Engineer: The target is the Pseudovibrio phage tail assembly chaperone protein (E, or 41 or 14).

Target sequence: MSEKNKSVTLDLEFPISHDGREIKSLSFRRMKAKDSYVAEGEENELKAGFLLFASLAGVSIEVIEELDVSDLERIGEVIKPLLGKSGQKLTERKPARKKKRTSGAT

Starting minibinder: SDEDEVIRRLERLQDRFERAADRYEREARRSGSDDDRRRLALIALLLAAAATQYATLIAALRRRRRQ

Predicted starting complex, target first:
């Protein structure tokens, strides 16, 4: 199985209908720099995250907004990096990123 | 230099999502309602997932510069 440049496919537990089409799965590709633009102009952090997920899946944000809550939760779980297999800590409670800078210590 | 500016911009976006995720996680812990706790925790999860996407892109850009 290929494990590089691989999109991650989420099979929806609750398919949705959007623009007259049934959507049964979403495939999230690796983020490119152009995807980062979509989040930058949005002040609401949750909506900014939805714009990013929509960009990665190649769908409009309305598709993400129409998802069942359980499928939305699965997006958060499946969009983990698959590159390095060094740490497969799934839902660790420590998001604290690096400590603060000490450029002016003392 | 232009590439350094891109990386700094992405790091700010990553930090934005990380700080928001932390904020929602703290609100979830303070919530007295199970429904509110689950909803706020879901939001925190999604924001943390977004931050992870930026971290992955930044790491890839830095790897390409080393080569």
């Amino acid at each position: 199985m290929s494990e590089k440049n691989k999109s991650v496919t989420l099979d929806l537990e609750f398919p949705i209908s959007h623009d007259g089409r049934e959507i049964k799965s979403l495939s999230f590709r690796r983020m490119k720099a152009k995807d980062s633009y979509v989040a930058e102009g949005e002040e609401n952090e949750l909506k900014a995250g939805f714009l990013l997920f929509a960009s990665l899946a190649g769908v409009s944000i309305e598709v993400i907004e129409e998802l069942d809550v359980s499928d939305l939760e699965r997006i958060g779980e499946v969009i983990k990096p698959l590159l390095g297999k060094s740490g497969q800590k799934l839902t660790e409670r420590k998001p604290a990123r690096k400590k603060k800078r000490t450029s002016g210590a003392t | 230099s232009d590439e350094d500016e891109v990386i700094r911009r992405l790091e700010r976006l990553q930090d934005r999502f990380e700080r928001a995720a932390d904020r929602y996680e703290r609100e979830a812990r303070r919530s007295g309602s199970d429904d509110d706790r689950r909803r706020l925790a879901l939001i925190a999860l999604l924001l943390a997932a977004a931050a992870t996407q930026y971290a992955t892109l930044i790491a890839a850009l830095r790897r390409r510069r080393r080569q």

Analyst: All structures and binding outcomes here are computed predictions, not assay results.

Engineer: True or false: relative to the starting binder, Q14→L + Q53→V would favor binding.

Analyst: False; it is predicted to disfavor binding strongly. Binder Q53 lies against target L52, L56 and I79 and hydrogen-bonds to I79's backbone, while binder Q14 has no consistent partner. Valine's side chain cannot make that bond, but the variant has no reliable placement, so the cause is uncertain.

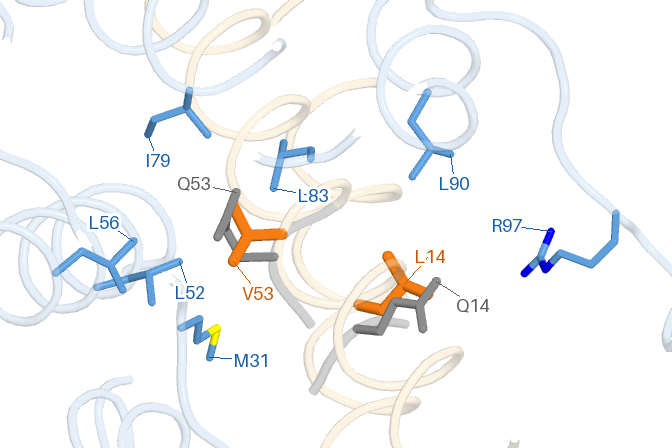
Q53→V + Q14→L near target L52, I79 and L90, with old side chains gray, new ones orange and target residues blue. Each close-up shows one of several predicted models, with close polar atoms joined by dashes; only those that persist from model to model count as bonds in the text.

Engineer: Would you expect Q53→L alone to help the binder engage?

Analyst: No, it is predicted to hinder engagement. Leucine keeps glutamine's neighbors and adds target F53 and L83, but gives up the hydrogen bond, and binder L45 leaves target G76. In this background, those losses may outweigh the extra nonpolar contact.

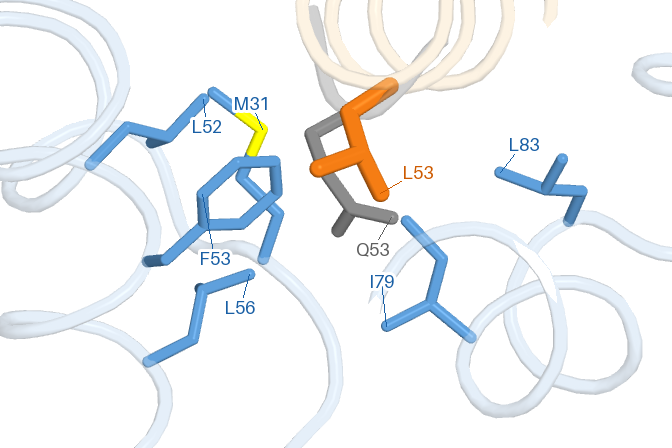
Q53→L among target L52, F53, L56, I79 and L83.

Engineer: Assume R29→A + L47→R is introduced. Is binding predicted to drop?

Analyst: Yes, sharply. Binder L47, on helix 2, rests against target E45, while binder R29 has no regular contact. Arginine might seem a natural partner for glutamate, but no dependable complex emerges to show what either substitution does.

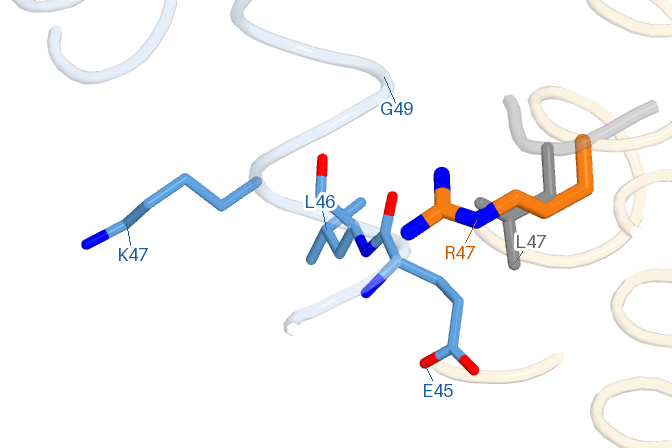
L47→R overlaid on the earlier design's pose, near target E45, L46 and K47.

Engineer: Does E18→D + L42→Y tend to improve or spoil binding?

Analyst: It spoils predicted binding badly. Binder L42 sits against target L72 and E73; binder E18 has no lasting contact. Tyrosine may be too bulky there, though the variant cannot be placed reliably enough to tell.

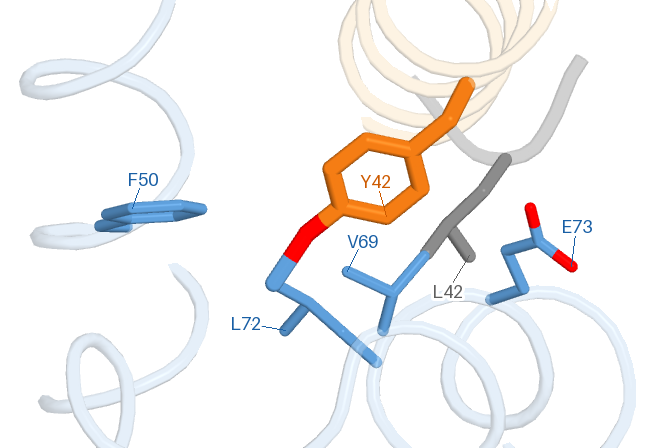
L42→Y near target V69, L72 and E73.

Engineer: True or false: A48→S + A60→E would favor binding.

Analyst: True, by prediction, and this variant becomes the current lead. Binder A48 has no stable partner, whereas serine hydrogen-bonds to target K80. Binder A60 only grazes target R30, whereas glutamate forms a salt bridge with it. Both give basic target residues a polar partner, so either could contribute.

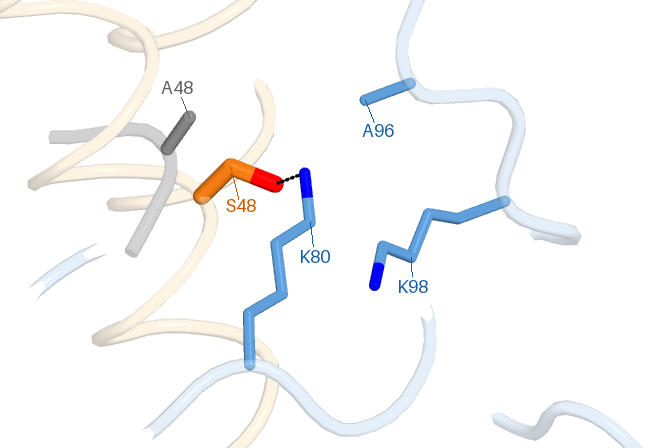
A48→S near target K80, A96 and K98.

Engineer: Would you expect E18→P + L57→Y to help the current lead?

Analyst: No, it is expected to hinder engagement. Tyrosine keeps leucine's contact with target M31, adds K32, A33 and S36, and hydrogen-bonds to A33's backbone. However, binder S48 loses its bond to target K80. Proline, replacing a glutamate that just brushes target K98, may also distort helix 1.

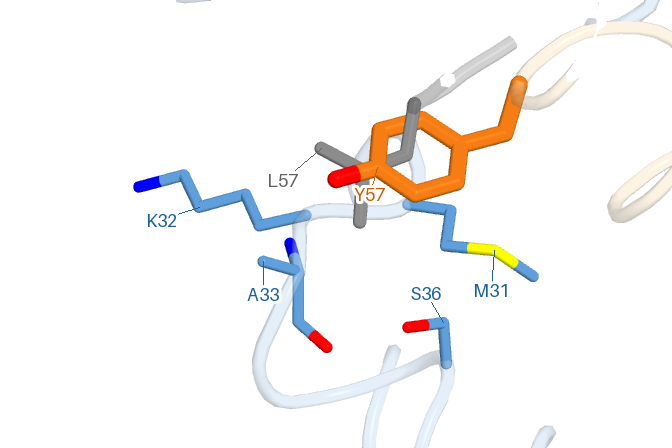
L57→Y beside target M31, K32, A33 and S36.

Engineer: Assume L13→M is introduced. Is binding predicted to drop?

Analyst: No, it's predicted to rise, and the substitution is kept. On helix 1, leucine meets target E40; methionine reaches A39 as well. The binder shifts, its Y54 gaining target L52 and its F17 leaving target A39. The flexible, unbranched side chain may let it settle better.

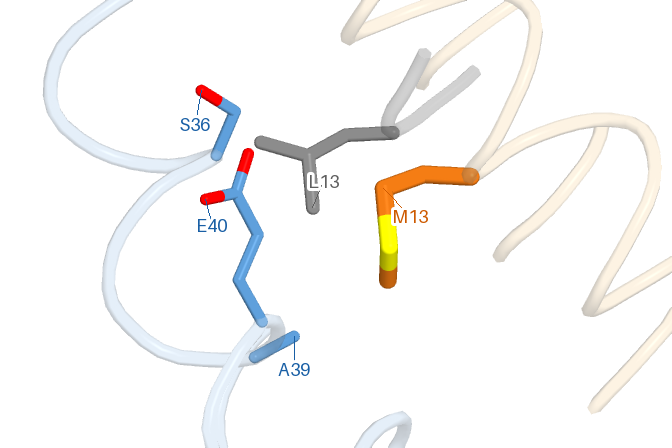
L13→M beside target S36, A39 and E40.

Engineer: Does T52→A + Q53→L tend to improve or spoil binding?

Analyst: It improves predicted binding, and both join the current lead. Binder position 52 trades target K80 for L83 and G87, while leucine again swaps a hydrogen bond for target F53 and L83. The binder shifts, shedding some contacts with target G76 and F53, but its Y54 and T56 now hydrogen-bond to target S36 and the G84 backbone, respectively. Since Q53→L alone fares worse in the starting binder, its value seems to depend on the neighboring alanine or the earlier substitutions.

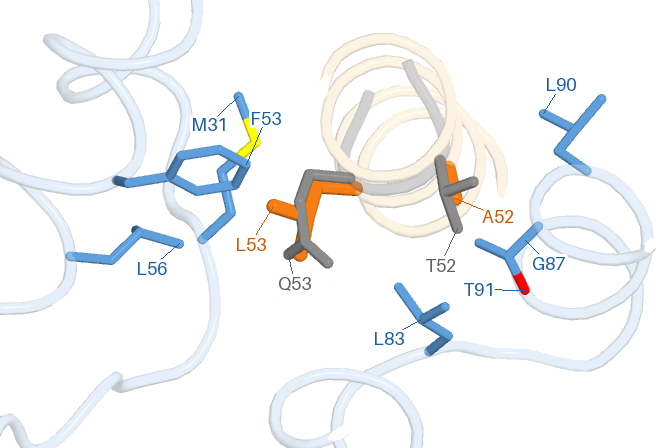
Q53→L + T52→A near target F53, L56, L83 and G87.

Engineer: True or false: relative to the current lead, L53→A + L57→M would favor binding.

Analyst: False; predicted binding weakens. Binder L53 nestles among target L52, F53, L56, I79 and L83, a hydrophobic patch that alanine hardly reaches. Methionine keeps target M31 and K32 and adds A33, apparently too little to compensate.

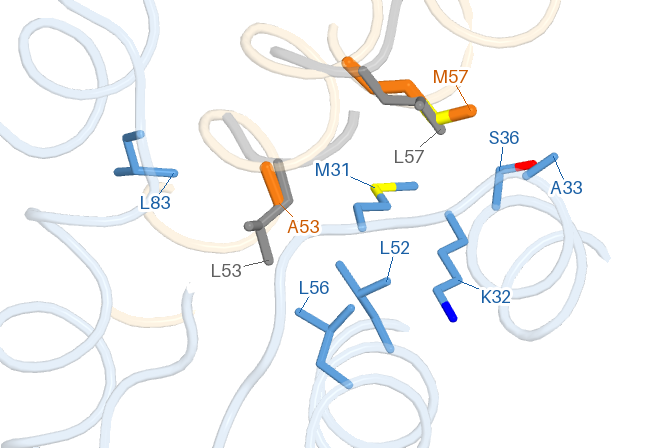
L53→A + L57→M near target M31, A33, L52 and L83.

Engineer: Would you expect E25→Y + L42→E to help engagement?

Analyst: No, modelled engagement suffers. Tyrosine exchanges a salt bridge to target R93 for contact with A96, and glutamate puts a negative charge where leucine meets target E73. Both changes look electrostatically unfavorable.

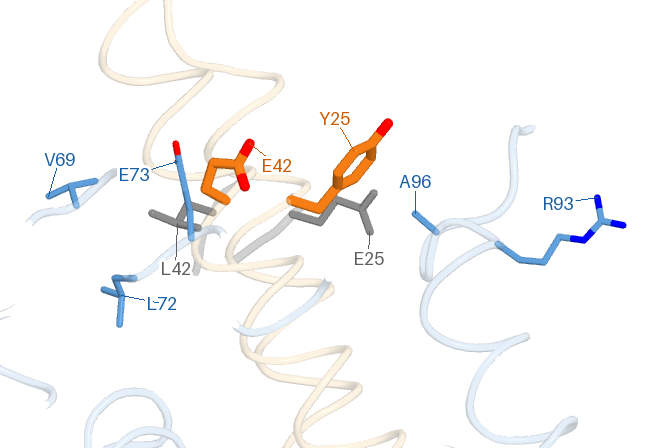
L42→E + E25→Y near target E73, R93 and A96.

Engineer: Assume L10→V + F17→Y is introduced. Is binding predicted to drop?

Analyst: Yes, steeply. Binder position 10 skims target S36 either way. Binder F17 lies against target A48 and G49; tyrosine hydrogen-bonds to A48's backbone but loses G49, and binder M13 comes away from target A39 and E40. Accommodating the hydroxyl may displace helix 1.

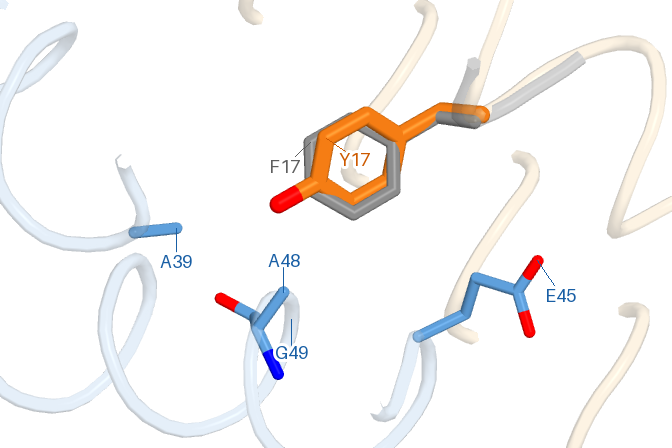
F17→Y near target A39, E45, A48 and G49.

Engineer: Does R9→M + F17→N tend to improve or spoil binding?

Analyst: It spoils computed binding severely. Methionine touches target E40 but loses arginine's salt bridge to it and the contact with Y37. Asparagine abandons target A48 and G49 and scarcely reaches E45. Losing either the charge or the ring could be costly.

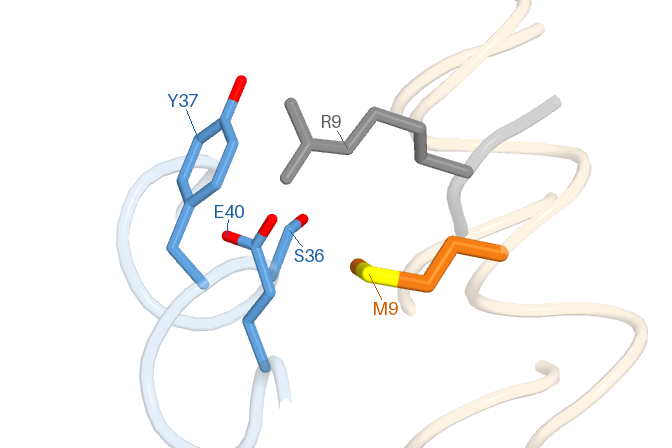
R9→M beside target S36, Y37 and E40.

Engineer: True or false: M13→F would favor binding.

Analyst: False; it is predicted to disfavor it. Phenylalanine meets target A39 and E40 just as methionine does, while binder Y54's hydrogen bond moves to the backbone of target S36. These contacts don't readily explain the decline.

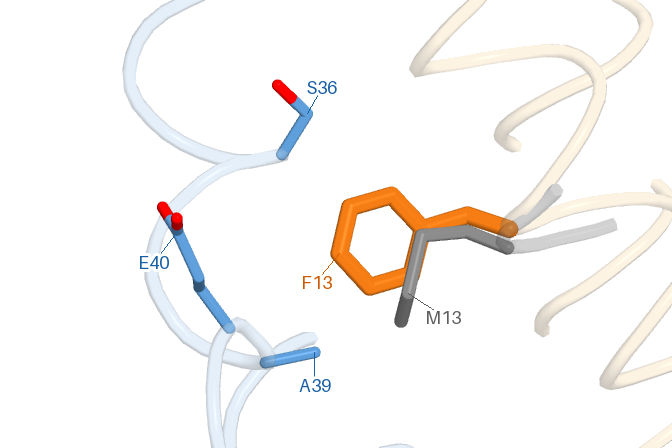
M13→F beside target S36, A39 and E40.

Engineer: Would you expect R9→Y + T56→D to help engagement?

Analyst: No, it is predicted to hinder it. Tyrosine adds a hydrogen bond to the target backbone at S36, and aspartate adds one at G87 while keeping G84. But the salt bridge to target E40 disappears, as do binder M13's contacts with target A39 and E40. The new bonds apparently don't repay those losses.

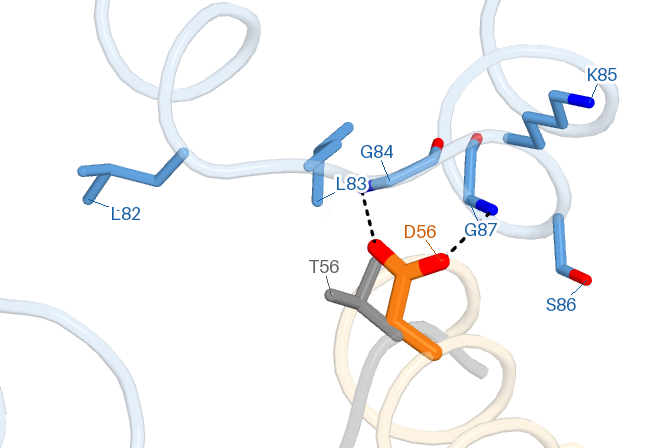
T56→D near target L83, G84 and G87.

Engineer: Assume I43→K + L47→F is introduced. Is binding predicted to drop?

Analyst: Yes, by a lot. Lysine retains isoleucine's contact with target L46, and phenylalanine touches that residue as well as leucine's partner, target E45. The contacts don't account for so large a fall; charge beside a hydrophobic residue, or crowding by the ring, might.

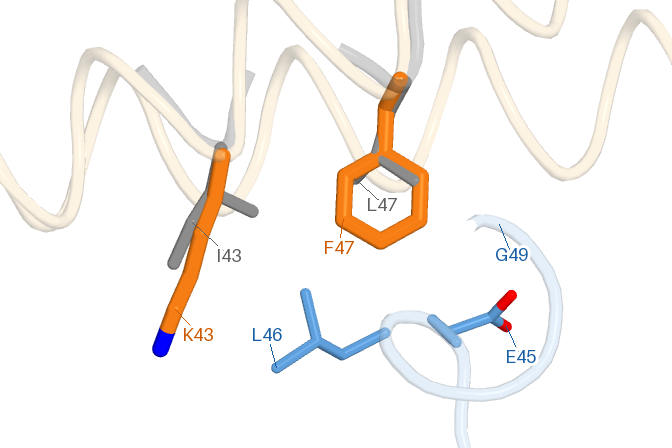
L47→F + I43→K near target E45, L46 and G49.

Engineer: Does L46→A + A51→F in the binder tend to improve or spoil binding?

Analyst: It spoils predicted binding. Phenylalanine firms up a marginal contact with target L90. Shortening binder L46 keeps target L72 but loses F53, which binder L53 also leaves. Uncovering that aromatic residue plausibly costs more than the new contact provides.

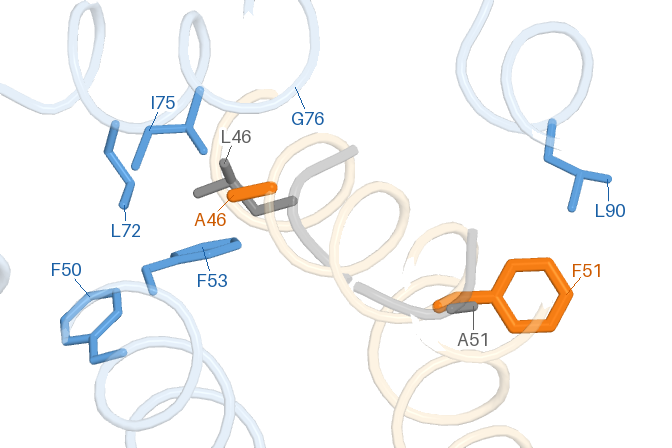
L46→A + A51→F near target F53, L72 and L90.

Engineer: True or false: A55→V would favor binding.

Analyst: False; predicted binding is about the same, so alanine stays. Valine turns glancing contacts with target S86 and G87 into closer ones, while binder R16 leaves target E45. The extra bulk seems tolerated without benefit.

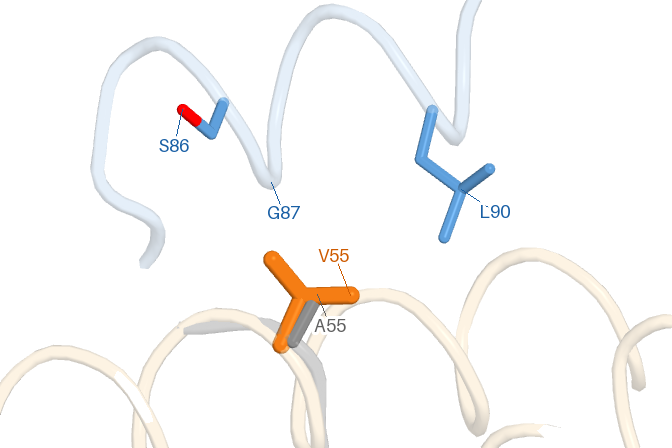
A55→V beside target S86, G87 and L90.

Engineer: Would you expect M13→L + L46→I to help the binder engage?

Analyst: No, engagement is expected to weaken. Isoleucine keeps target F53 and L72 and adds target L46 and F50, but leucine at binder position 13 loses target A39. That fits the earlier preference for methionine, although isoleucine's own effect isn't isolated.

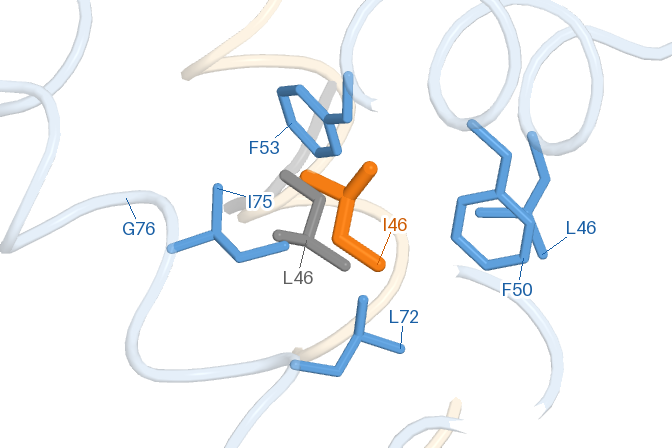
Binder L46→I among target L46, F50, F53 and L72.

Engineer: Assume R16→G + I43→G is introduced. Is binding predicted to drop?

Analyst: No, it's predicted to stay roughly level, and the current lead stands. Binder R16's hydrogen bonds to the target backbone at E42 and E43 vanish, and binder position 43 now hardly reaches target L46. Binder L47 picks up that leucine, perhaps compensating.

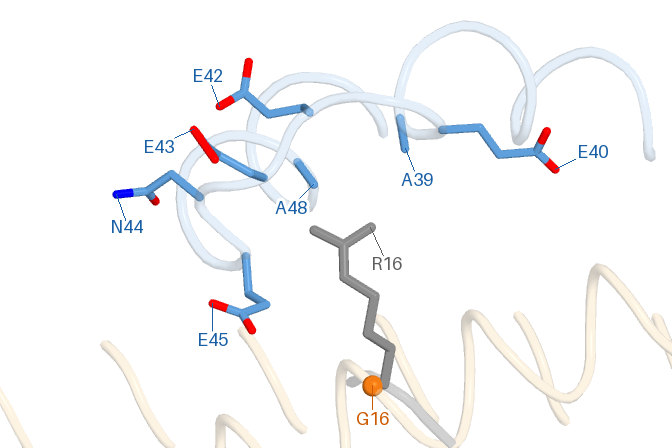
R16→G near target E42, E43 and E45.

Engineer: Which design is best overall?

Analyst: The one carrying L13→M + A48→S + T52→A + Q53→L + A60→E. It is predicted to bind far better than the start, with a confidently modelled interface.

Final sequence: SDEDEVIRRLERMQDRFERAADRYEREARRSGSDDDRRRLALIALLLSAAAALYATLIAELRRRRRQ

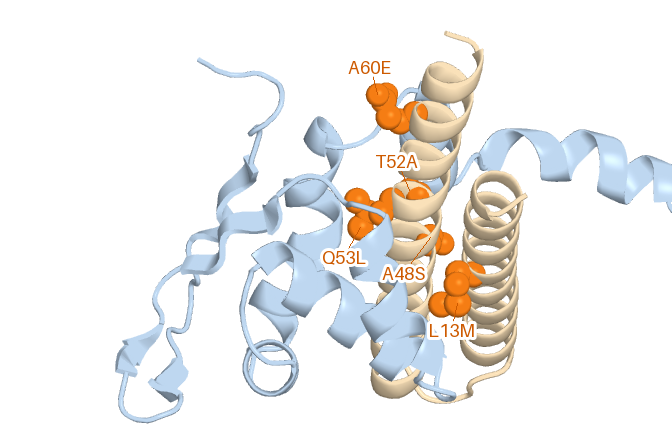
The whole final complex, with the target pale blue, the binder pale orange and side chains that differ from the start as orange spheres.

Engineer: What does this target want from a binder?

Analyst: On helix 1, the predictions favor arginine at 9 pairing with target E40, methionine at 13 across target A39 and E40, and phenylalanine at 17 against the small target residues A48 and G49. Binder R23 and E25 supply opposite charges for target E45 and R93.

On helix 2, they favor a hydrophobic center: leucine at 46 against target F53 and L72, and leucine at 53, accompanied by alanine at 52, in the patch around target F53, I79 and L83. Binder L42, L47 and L57 flank it. Binder Y54, T56 and S48 offer hydroxyls to target S36, the G84 backbone and, in the final complex, R93. Glutamate at 60 is favored together with that serine.

The predictions argue against leucine or phenylalanine at binder position 13. With less certainty, because the substitutions come in pairs, they also discourage replacing binder R9 or F17, shrinking 46 or 53 to alanine, placing glutamate at 42, lysine at 43 or arginine at 47, adding rings at 42 or 47, and putting proline in helix 1. Binder positions 16 and 43 tolerate glycine, and 55 tolerates valine. Extra contacts alone do not ensure better predicted binding, especially when they displace existing ones.